The target was an immunity 8 family protein from Actinomycetota, possibly one domain of a longer chain. The binder was a nanobody, numbered here sequentially along the chain shown. The binding effects described below come from structure predictions; none was measured.

Target sequence: MKAVIRSLMSVDVDDLPSWAPEDDRWSLGLRILAGPDDGPGEESFDLTVCSLSWMTDQVRKDGVFAGRHHLIVEWYDWPLIEAHVRRRVATCEGADWAEVAAKIGRFAYWEFEDYVE

Starting design: QVQLVESGGGSVQPGESLRLSCQASGRIFRIHPGAWYRQAPGKQRELVARINSAGQTRYGDSAWGRFTISRDNTRNTVYLQMTSLNVEDTAVYYCNGIAFPDENGTDFETYWGRGTQVTVSS

This is the structural model for those sequences.
Amino acid sequence: MKAVIRSLMSVDVDDLPSWAPEDDRWSLGLRILAGPDDGPGEESFDLTVCSLSWMTDQVRKDGVFAGRHHLIVEWYDWPLIEAHVRRRVATCEGADWAEVAAKIGRFAYWEFEDYVE
Amino acid sequence: QVQLVESGGGSVQPGESLRLSCQASGRIFRIHPGAWYRQAPGKQRELVARINSAGQTRYGDSAWGRFTISRDNTRNTVYLQMTSLNVEDTAVYYCNGIAFPDENGTDFETYWGRGTQVTVSS
């Protein structure tokens, strides 16, 4: 079983290809909606895309920043970010959806990551 | 199967100008040409200029102030206007871009053109 990306979106931005940050210190919430390649449905996996300068500022606040679920880029270029995300999701294979989703959860916050029965 | 094809190279004298263009050829779902690189004999390939999907630009140190990158999104074409050329600009110039072979987007590749020679000699 593999994942299919149903959509890539941001609650902050209507059109990711045309968006332009105002300066070099920026971050963007990217929501990956993905589901199984052999069935219906989708789940959310959230990734913060940010500039190196923004990440430097986060580190300087407290001397350390745990950068889980962040993608650091030199500059905002949507085709490059899209290609990276699609490639990372495409390598996530498993026996069932829970295994696939857990693998996506290695780099993007899975909405059910902390789920306890 | 998909190629980025550079044109506009040639031989010029110092102080002259050239305009390079880069266009995709072949069957492709989407392509975003976005950068020019160059490689002189015996040197590493270096960034000359890049342009993002929003039209913002960045330049390598050797190109700043003399070269201008631009793109035509309707023709999927990227240009490099070079002015005030000098002998150190002699190199093969390569176009680089991101290609999406199909709608599902499961296999993405960066594509390099074959290069176009620019020669500046007195």
């Amino acid at each position: 079983m593999k994942a299919v990306i149903r959509s890539l979106m941001s609650v902050d931005v209507d059109d990711l290809p045309s968006w332009a940050p105002e300066d070099d210190r920026w971050s963007l919430g990217l929501r990956i909606l993905a589901g199984p390649d052999d069935g219906p449905g989708e789940e959310s996996f959230d990734l913060t895309v940010c500039s190196l300068s923004w990440m430097t500022d986060q580190v300087r606040k407290d001397g350390v920043f745990a950068g889980r679920h962040h993608l650091i880029v030199e500059w905002y270029d949507w085709p490059l970010i899209e290609a990276h995300v699609r490639r990372r999701v495409a390598t996530c294979e498993g026996a069932d959806w829970a295994e696939v989703a857990a693998k996506i959860g290695r780099f993007a916050y899975w909405e059910f990551e902390d789920y306890v029965e | 199967q998909v190629q980025l094809v550079e044109s506009g190279g040639g031989s010029v004298q110092p102080g002259e100008s050239l305009r390079l263009s880069c266009q995709a050829s072949g069957r492709i779902f989407r392509i975003h040409p976005g950068a020019w690189y160059r490689q002189a004999p015996g040197k590493q390939r270096e960034l000359v200029a890049r342009i993002n999907s929003a039209g913002q630009t960045r330049y390598g140190d050797s190109a700043w102030g003399r070269f201008t990158i631009s793109r035509d999104n309707t023709r999927n074409t990227v240009y490099l206007q070079m002015t005030s050329l000098n002998v150190e600009d002699t190199a093969v110039y390569y176009c680089n871009g991101i290609a999406f072979p199909d709608e599902n987007g499961t296999d993405f590749e960066t594509y390099w053109g074959r290069g176009t020679q620019v020669t500046v000699s007195s």

The starting nanobody sat across a loop of the target (E74 to D77) and the helix after it (P79 to R87). From CDR1, binder R30 formed a salt bridge with target E82 but lay close to the like-charged R86, and H32 packed on P79. From CDR2, R50 paired with target E74 and packed on W75, R58 paired with D24, and N52 and S53 hydrogen-bonded around Y76 and D77. From CDR3, I98, F100 and F108 laid hydrophobic side chains on the target's helix, around P79, L80 and A83.

Each variant below carried several mutations at once and was compared with the template, the best design so far. The starting design was the first template.

### Variant 1: positions 30, 32, 56 and 108

The mutations were R30→K, H32→Y, Q56→W and F108→M. In the template, R30 paired with target E82, H32 packed on P79, Q56 rested on A20, and F108 packed on A83 and R86. By the model, this variant was far less likely to bind, so the template stayed. The prediction settled on no trustworthy placement, leaving no new contacts to read. One possible reason is that methionine gave up the aromatic ring at 108.

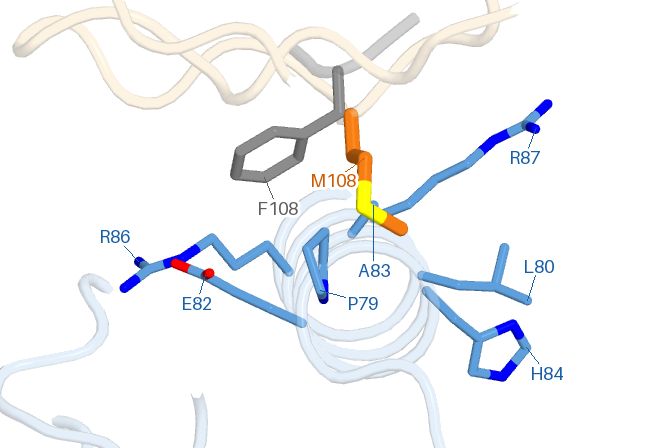
F108→M, with the old side chain in gray, the new one in orange and target residues including A83, R86 and R87 in blue, the variant laid onto the earlier design's pose. Throughout, dashed lines are the polar contacts of just the one model drawn; a bond that most other predictions lack is treated as absent in the text.

### Variant 2: positions 33, 58, 106 and 108

Here the mutations were P33→I, R58→K, T106→A and F108→Y. P33 had no steady contact, and T106 only grazed target A90. R58 paired with D24, hydrogen-bonded to the backbone of E74 and packed on W75, while F108 packed on A83 and R86. The variant was superior by the score and became the new template. K58 kept only its packing on target W75, but the backbones of A106 and Y108 both now hydrogen-bonded to R87, and Y108 packed on A83 and R87. Those added hydrogen bonds probably helped, though no single mutation can be credited.

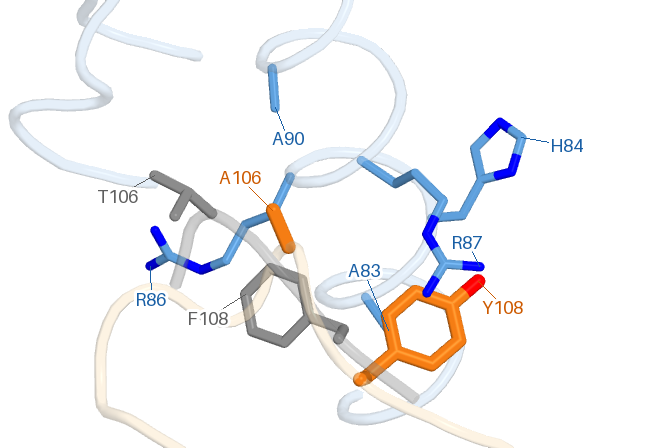
F108→Y and T106→A beside target residues A83, R86 and R87.

### Variant 3: positions 50, 53, 56 and 100

R50→K, S53→L, Q56→W and F100→S were made together. In the new template, R50 paired with target E74 and packed on W75. The S53 side chain hydrogen-bonded to the backbones of P17 and W78, and its own backbone bonded to D77. Q56 touched A20 and P21, and F100 packed on P79 and A83. The modelled interaction became much weaker, and the template was kept. K50 still paired with target E74 and W56 packed on W75, but L53 and S100 had no steady contact, and the nanobody shifted. Losing a hydrophobic side chain at 100 may have contributed.

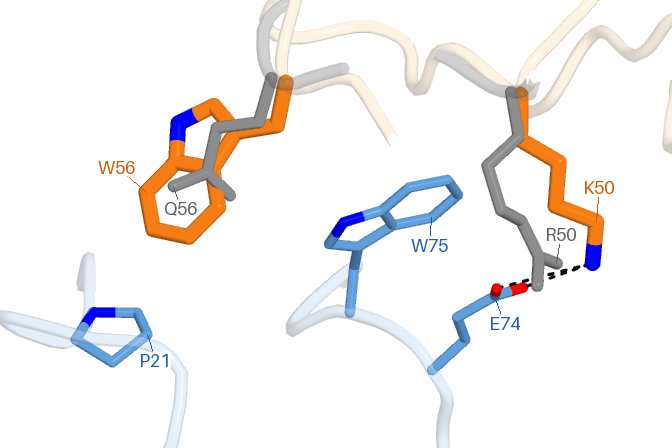
R50→K and Q56→W near target residues E74, W75 and P21, with the old binder laid onto the new pose.

### Variant 4: positions 98, 100, 105 and 106

This variant combined I98→T, F100→K, G105→R and A106→N. I98 had packed on target P79 and L80, and F100 on P79 and A83. G105 had brushed R86, and the backbone of A106 had bonded to R87. The result was far inferior by the score, and the template did not change. No reliable pose emerged. Polar replacements at 98 and 100 probably suited this hydrophobic patch poorly.

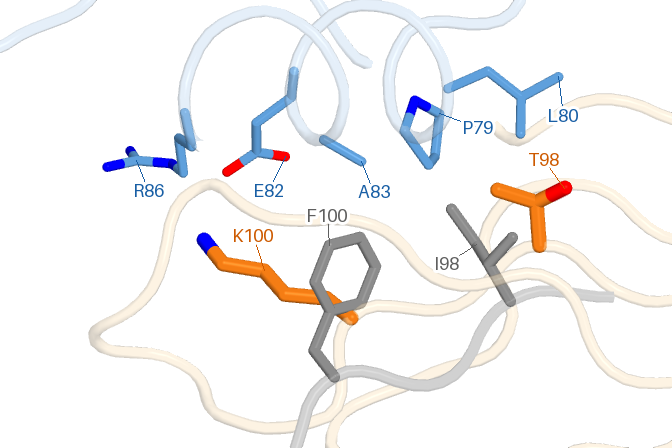
I98→T and F100→K facing target residues P79, L80 and A83, with the variant laid onto the earlier design's pose.

### Variant 5: positions 50, 52, 57 and 108

The mutations were R50→F, N52→A, T57→I and Y108→R. R50 had paired with target E74, and N52 had packed on W75 and D77 while hydrogen-bonding to the backbone of Y76. T57 had only grazed W75, and Y108 had packed on A83 and R87. The model judged binding far less likely, so the template carried over. The new contacts could not be resolved. R108 would have brought a positive charge towards target R87, a plausible source of repulsion.

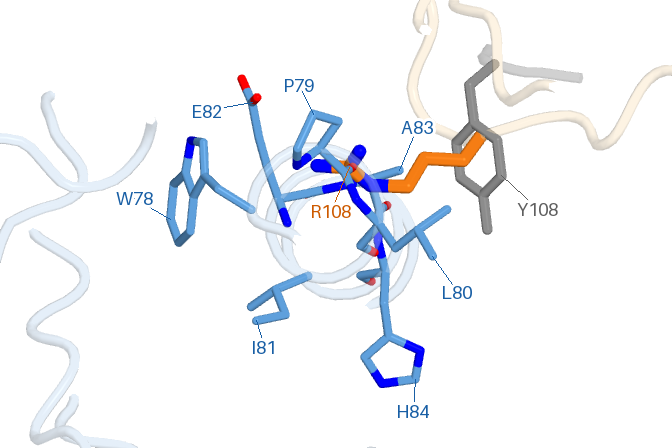
Y108→R near target residues L80, A83 and H84, with the variant laid onto the earlier design's pose.

### Variant 6: positions 32, 53, 56 and 100

H32→Y, S53→G, Q56→P and F100→H were introduced. H32 had hydrogen-bonded to target D77 and packed on it and P79, and S53 had bonded to P17, W78 and D77. Q56 had touched A20 and P21, and F100 had packed on P79 and A83. By the score the variant was far inferior, and the template remained in place. Its binding position was too uncertain to interpret. Glycine removed the hydroxyl that S53 had used for hydrogen bonding, which may be part of the explanation.

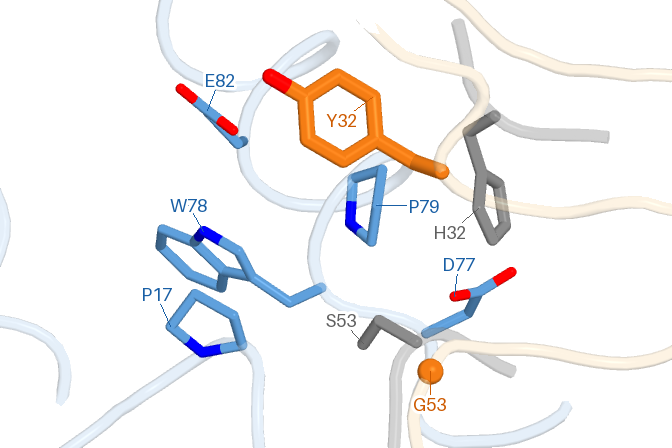
S53→G and H32→Y around target residues P17, D77 and P79, with the variant laid onto the earlier design's pose.

### Variant 7: positions 51, 53, 54 and 58

This time I51→F, S53→T, A54→R and K58→R were combined. I51 had only grazed target W75 and D77, S53 had bonded to P17, W78 and D77, A54 had packed on S18 and A20, and K58 had packed on W75. The predicted interaction weakened greatly, leaving the template as before. The model offered no dependable pose. Arginine is far larger than alanine, so crowding at 54 is a reasonable guess.

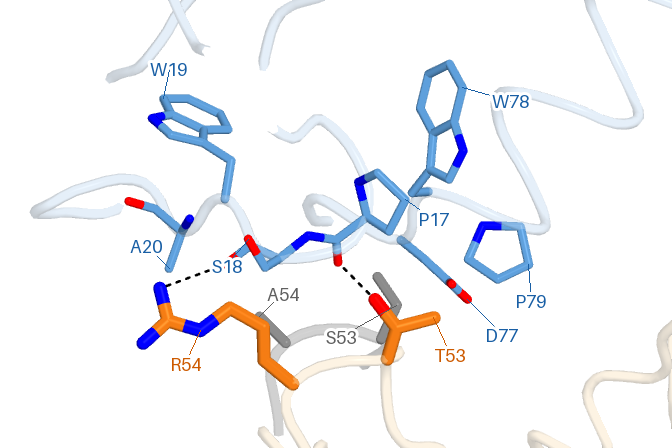
A54→R and S53→T near target residues P17, S18, A20 and D77.

### Variant 8: positions 32, 100, 103 and 104

The four mutations were H32→N, F100→I, E103→D and N104→D. H32 had bonded to target D77 and packed on P79, and F100 had packed on P79 and A83. E103 had no steady contact, and N104 only brushed R86. The variant was far less likely to bind, by the model, and the template was retained. With no confident placement to inspect, the contacts do not explain so large a drop from such modest changes.

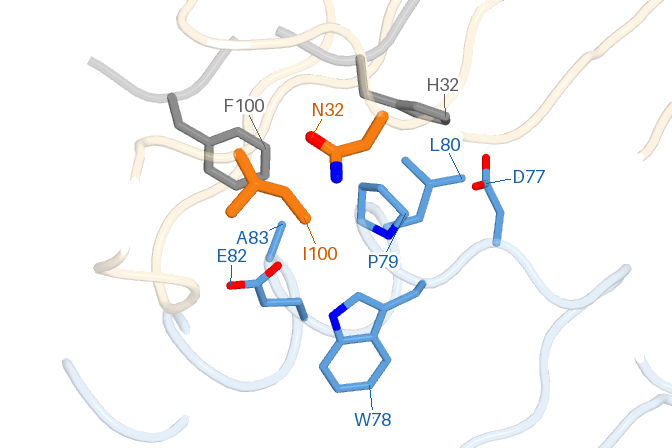
F100→I and H32→N near target residues D77, P79 and A83, with the variant laid onto the earlier design's pose.

### Variant 9: positions 50, 51, 53 and 108

R50→N, I51→G, S53→R and Y108→D were tested together. R50 had paired with target E74, I51 had grazed W75 and D77, S53 had bonded to P17, W78 and D77, and Y108 had packed on A83 and R87. The score placed this variant far below the template, which stayed. Again the contacts were unreadable. Asparagine has no charge with which to answer target E74, and that loss may have mattered.

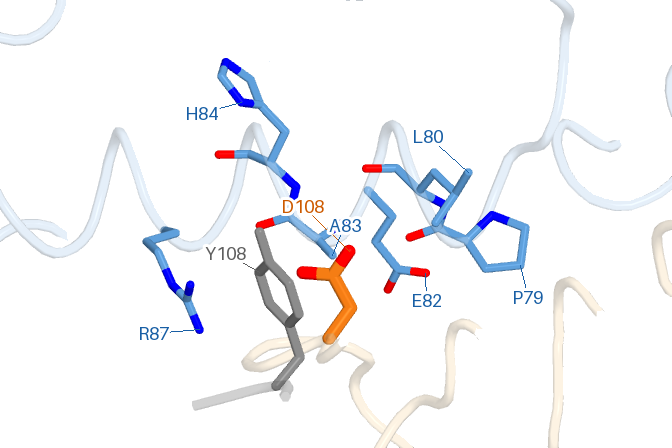
Y108→D near target residues A83, H84 and R87, with the variant laid onto the earlier design's pose.

### Variant 10: positions 50, 51, 52 and 53

Four neighbours in CDR2 changed: R50→Y, I51→L, N52→F and S53→E. R50 had paired with target E74, I51 had grazed W75 and D77, N52 had bonded to the backbone of Y76, and S53 had bonded to P17, W78 and D77. The modelled interaction was much weaker, and the template went forward unaltered. No pose could be trusted. E53 would have placed a negative charge near target D77, so repulsion is one likely factor.

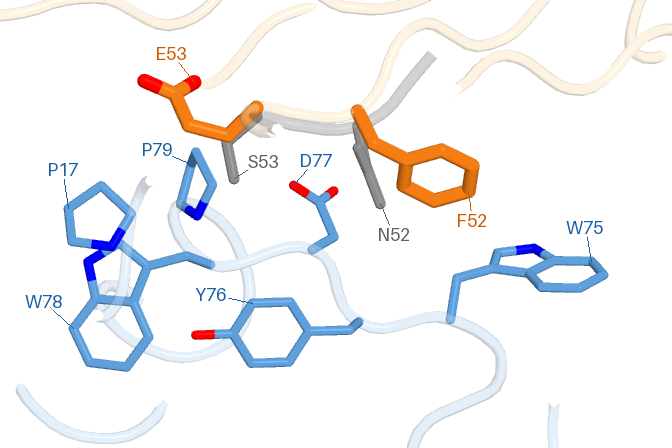
S53→E and N52→F near target residues W75, Y76 and D77.

### Variant 11: positions 30, 50, 100 and 105

The mutations were R30→F, R50→I, F100→I and G105→D. R30 had paired with target E82 and R50 with E74, F100 had packed on P79 and A83, and G105 had brushed R86. Binding was predicted to be far less likely, and the template was unchanged. The placement was again unresolved. Isoleucine at 50 could not replace the charge pairing with target E74, which probably hurt.

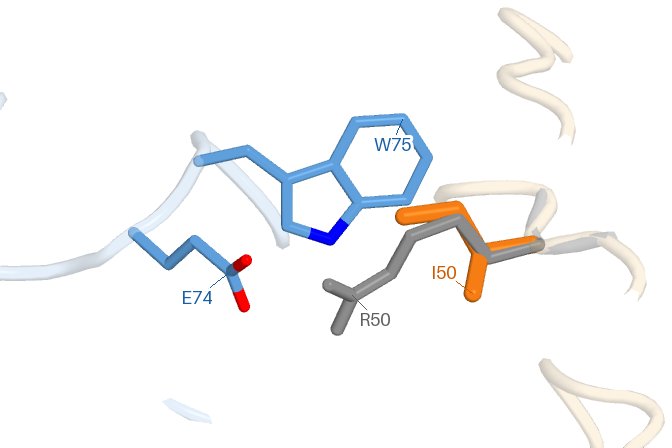
R50→I facing target residues E74 and W75, with the variant laid onto the earlier design's pose.

### Variant 12: positions 32, 54, 104 and 105

H32→N, A54→N, N104→D and G105→P came next. H32 had bonded to target D77 and packed on P79, A54 had packed on S18 and A20, and N104 and G105 had each brushed R86. The score was about level with the template's, so the template was kept. N32 held its hydrogen bond to target D77, P105 packed on A83, and the S53 side chain now bonded to D77. In exchange, R30 lost its salt bridge with E82 and N52 its bond to the backbone of Y76. Gains and losses appear to have roughly cancelled.

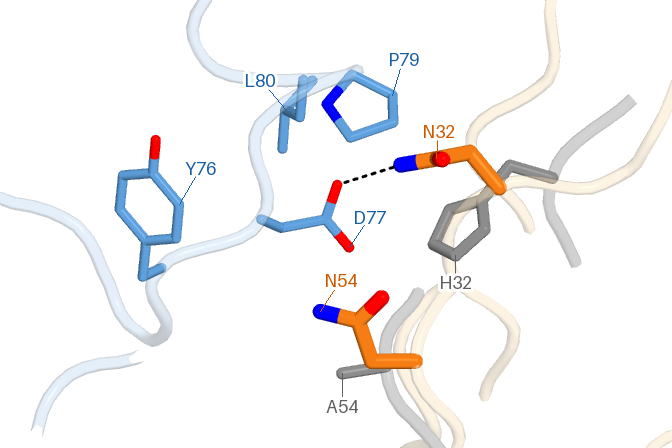
H32→N and A54→N near target residues Y76, D77 and P79, with the old binder laid onto the new pose.

### Variant 13: positions 51, 53, 100 and 105

This variant carried I51→Y, S53→L, F100→V and G105→K. I51 had grazed target W75 and D77, S53 had bonded to P17, W78 and D77, F100 had packed on P79 and A83, and G105 had brushed R86. It was far inferior by the score, and the template stood. No firm pose was predicted. Leucine's side chain cannot hydrogen-bond as serine's had, a likely handicap at 53.

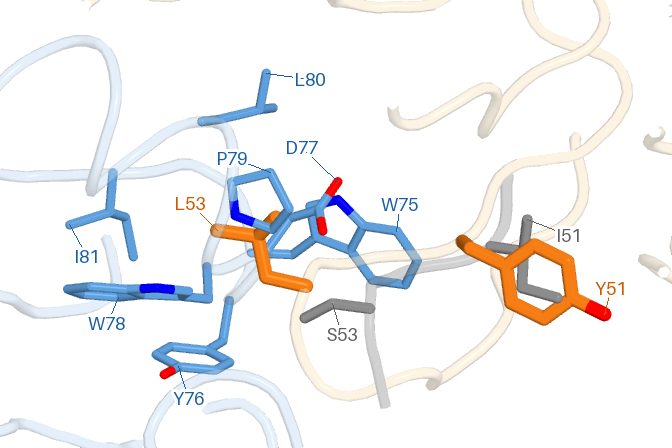
S53→L and I51→Y near target residues W75, D77 and P79, with the variant laid onto the earlier design's pose.

### Variant 14: positions 32, 54, 99 and 105

H32→N, A54→N and G105→P returned, now with A99→L. H32 had bonded to target D77, A54 had packed on S18 and A20, G105 had brushed R86, and A99 had no steady contact. The model saw essentially no difference in binding, and the template was not replaced. L99 also lacked steady contact. As in variant 12, N32 bonded to target D77 and P105 packed on A83, while the R30 salt bridge with E82 was lost. The mixed contacts are consistent with an even result.

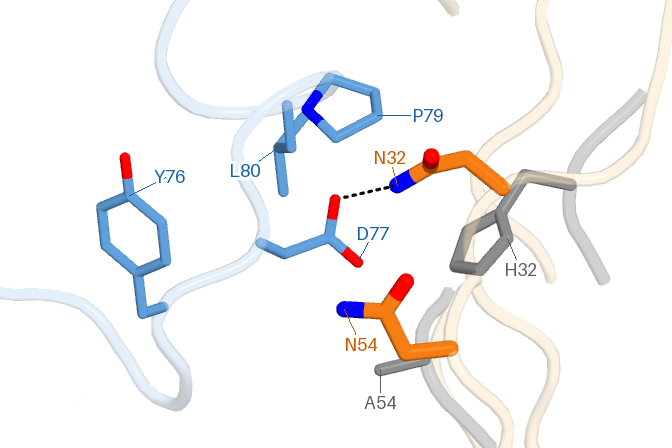
H32→N and A54→N near target residues Y76, D77 and L80, with the old binder laid onto the new pose.

### Variant 15: positions 53, 54, 56 and 107

S53→Y, A54→L, Q56→V and D107→W were combined. S53 had bonded to target P17, W78 and D77, A54 had packed on S18 and A20, Q56 had touched A20 and P21, and D107 had grazed R87. Predicted binding became much weaker, and the template persisted. Y53 packed on target D77 and P79 but lost the hydrogen bonds of S53. L54 had no steady contact, and W107 packed on R87. The bulk of tyrosine at 53 may have pushed the loop out of place.

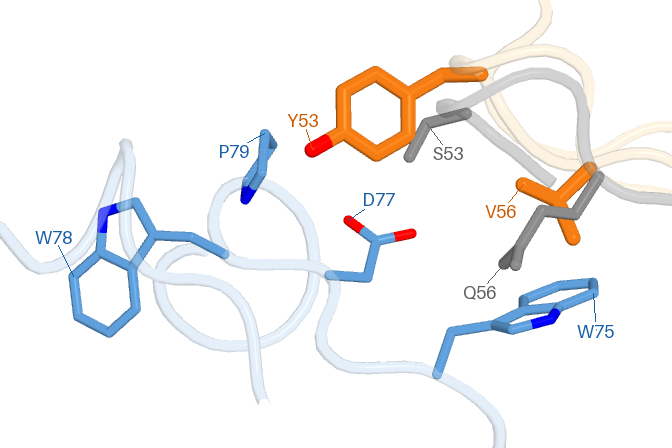
S53→Y and Q56→V near target residues W75, D77 and P79, with the old binder laid onto the new pose.

### Variant 16: positions 32, 54, 100 and 105

H32→N, A54→N and G105→P were joined by F100→I. H32 had bonded to target D77, A54 had packed on S18 and A20, F100 had packed on P79 and A83, and G105 had brushed R86. The variant was more likely to bind, by the model, and became the new template. I100 packed on target P79 and L80, P105 on A83 and R86, and the N54 side chain bonded to the backbone of Y76. N32 had no steady contact, and R30 no longer paired with E82. Because the other three mutations had twice accompanied a level score, F100→I is the likeliest source of the gain, perhaps through a better hydrophobic fit. The trio was never tested alone, so this remains unproven.

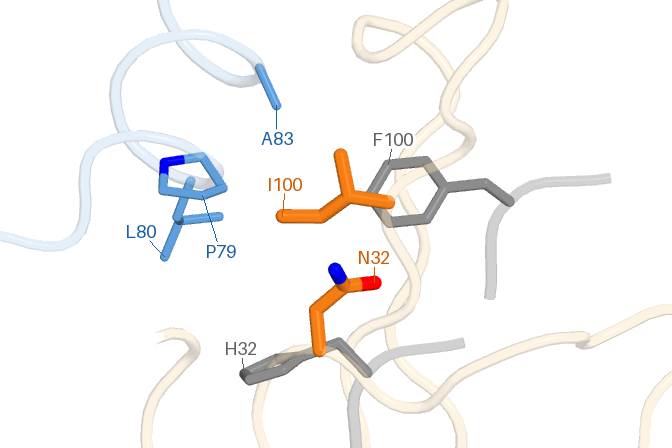
F100→I and H32→N near target residues P79, L80 and A83, with the old binder laid onto the new pose.

### Variant 17: positions 50, 51, 52 and 53

R50→I, I51→P, N52→W and S53→R were made in the new template. There, R50 paired with target E74 and packed on W75, I51 grazed W75, N52 packed on W75, and S53 bonded to D77 through both backbone and side chain. This combination was far inferior by the score, and the template held. The pose was not reliable. R53 could in principle attract target D77, but its size may have outweighed that.

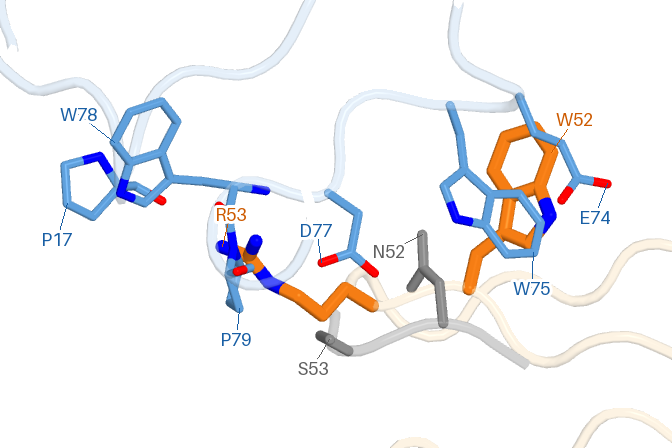
S53→R and N52→W near target residues E74, W75 and D77, with the variant laid onto the earlier design's pose.

### Variant 18: positions 50, 51, 53 and 105

The mutations were R50→Y, I51→T, S53→R and P105→V. R50 had paired with target E74, I51 had grazed W75, S53 had bonded to D77, and P105 had packed on A83 and R86. The model rated binding far less likely, so the template stayed. New contacts could not be assigned. Tyrosine at 50 lacked the positive charge that had faced target E74, a probable weakness.

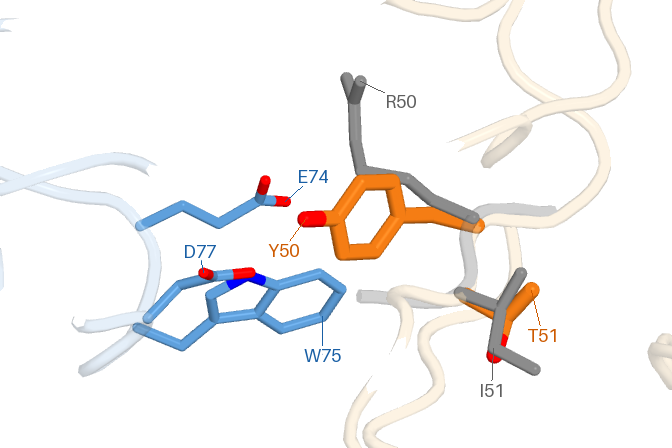
R50→Y and I51→T near target residues E74, W75 and D77, with the variant laid onto the earlier design's pose.

### Variant 19: positions 33, 53, 54 and 108

I33→L, S53→E, N54→D and Y108→N were combined. I33 had packed on target D77 and L80, S53 had bonded to D77, and N54 had bonded to the backbone of Y76. Y108 had packed on L80, A83, H84 and R87, with a hydrogen bond to H84. The modelled interaction was much weaker, and the template was retained. L33 still packed on target L80, but E53 only grazed D77, D54 had no steady contact, and N108 packed on A83 alone. Two added negative charges near D77 probably worked against binding.

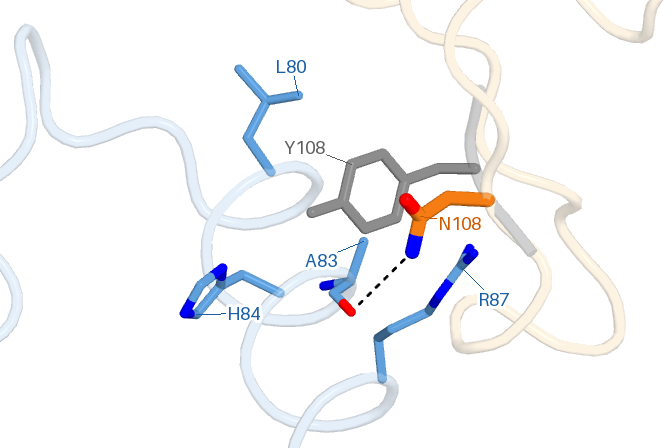
Y108→N near target residues L80, A83, H84 and R87.

### The final design

The best design was variant 16, predicted to be far superior to the starting nanobody. Its modelled interface was only moderately confident. It differed from the start by H32→N, P33→I, A54→N, R58→K, F100→I, G105→P, T106→A and F108→Y.

Final design: QVQLVESGGGSVQPGESLRLSCQASGRIFRINIGAWYRQAPGKQRELVARINSNGQTKYGDSAWGRFTISRDNTRNTVYLQMTSLNVEDTAVYYCNGIAIPDENPADYETYWGRGTQVTVSS

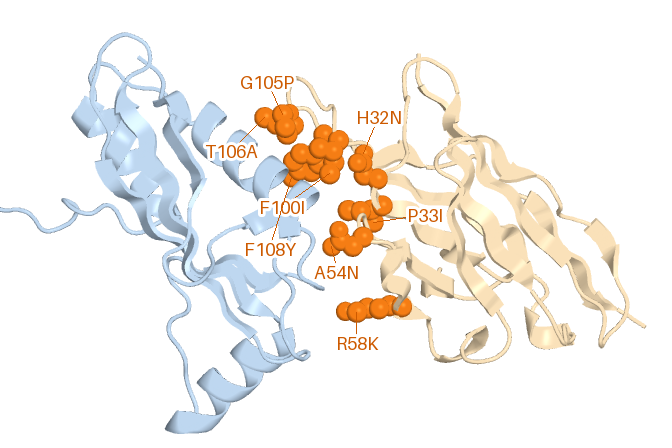
The whole final complex, with the target in pale blue, the binder in pale orange and the side chains that differ from the start as orange spheres.

### What this target wants from a binder

The predictions favor a nanobody whose CDR2 grips the target's E74 to D77 loop while CDR3 covers the helix from P79 to R87. Since mutations always came in groups, these lessons are tendencies, not proofs.

At binder position 50, they favor a positive charge facing target E74. Every variant with an uncharged residue there fared far worse; lysine kept the salt bridge, but in a variant that also failed. Position 53 favors a small serine that can hydrogen-bond to target D77. Larger, charged, nonpolar and even glycine or threonine replacements all appeared in much weaker variants. N52 beside target W75 is also best kept, and N54 was acceptable where arginine, leucine and aspartate came with losses.

In CDR3, hydrophobic residues at 98 and 100 suit target P79 and L80. Isoleucine at 100 looks best, though it also appeared in failed combinations. Position 108 favors tyrosine, which reaches target A83, H84 and R87; methionine, arginine, aspartate and asparagine all accompanied large losses. Proline at 105 was tolerated and packed on target A83 and R86, whereas charged residues there went with failures. Alanine at 106 leaves the backbone free to bond with target R87.

The salt bridge from R30 to target E82 seems dispensable, since the best design lacked it. The predictions advise against adding negative charge near target D77, placing bulk at position 53, or giving up the positive charge opposite E74.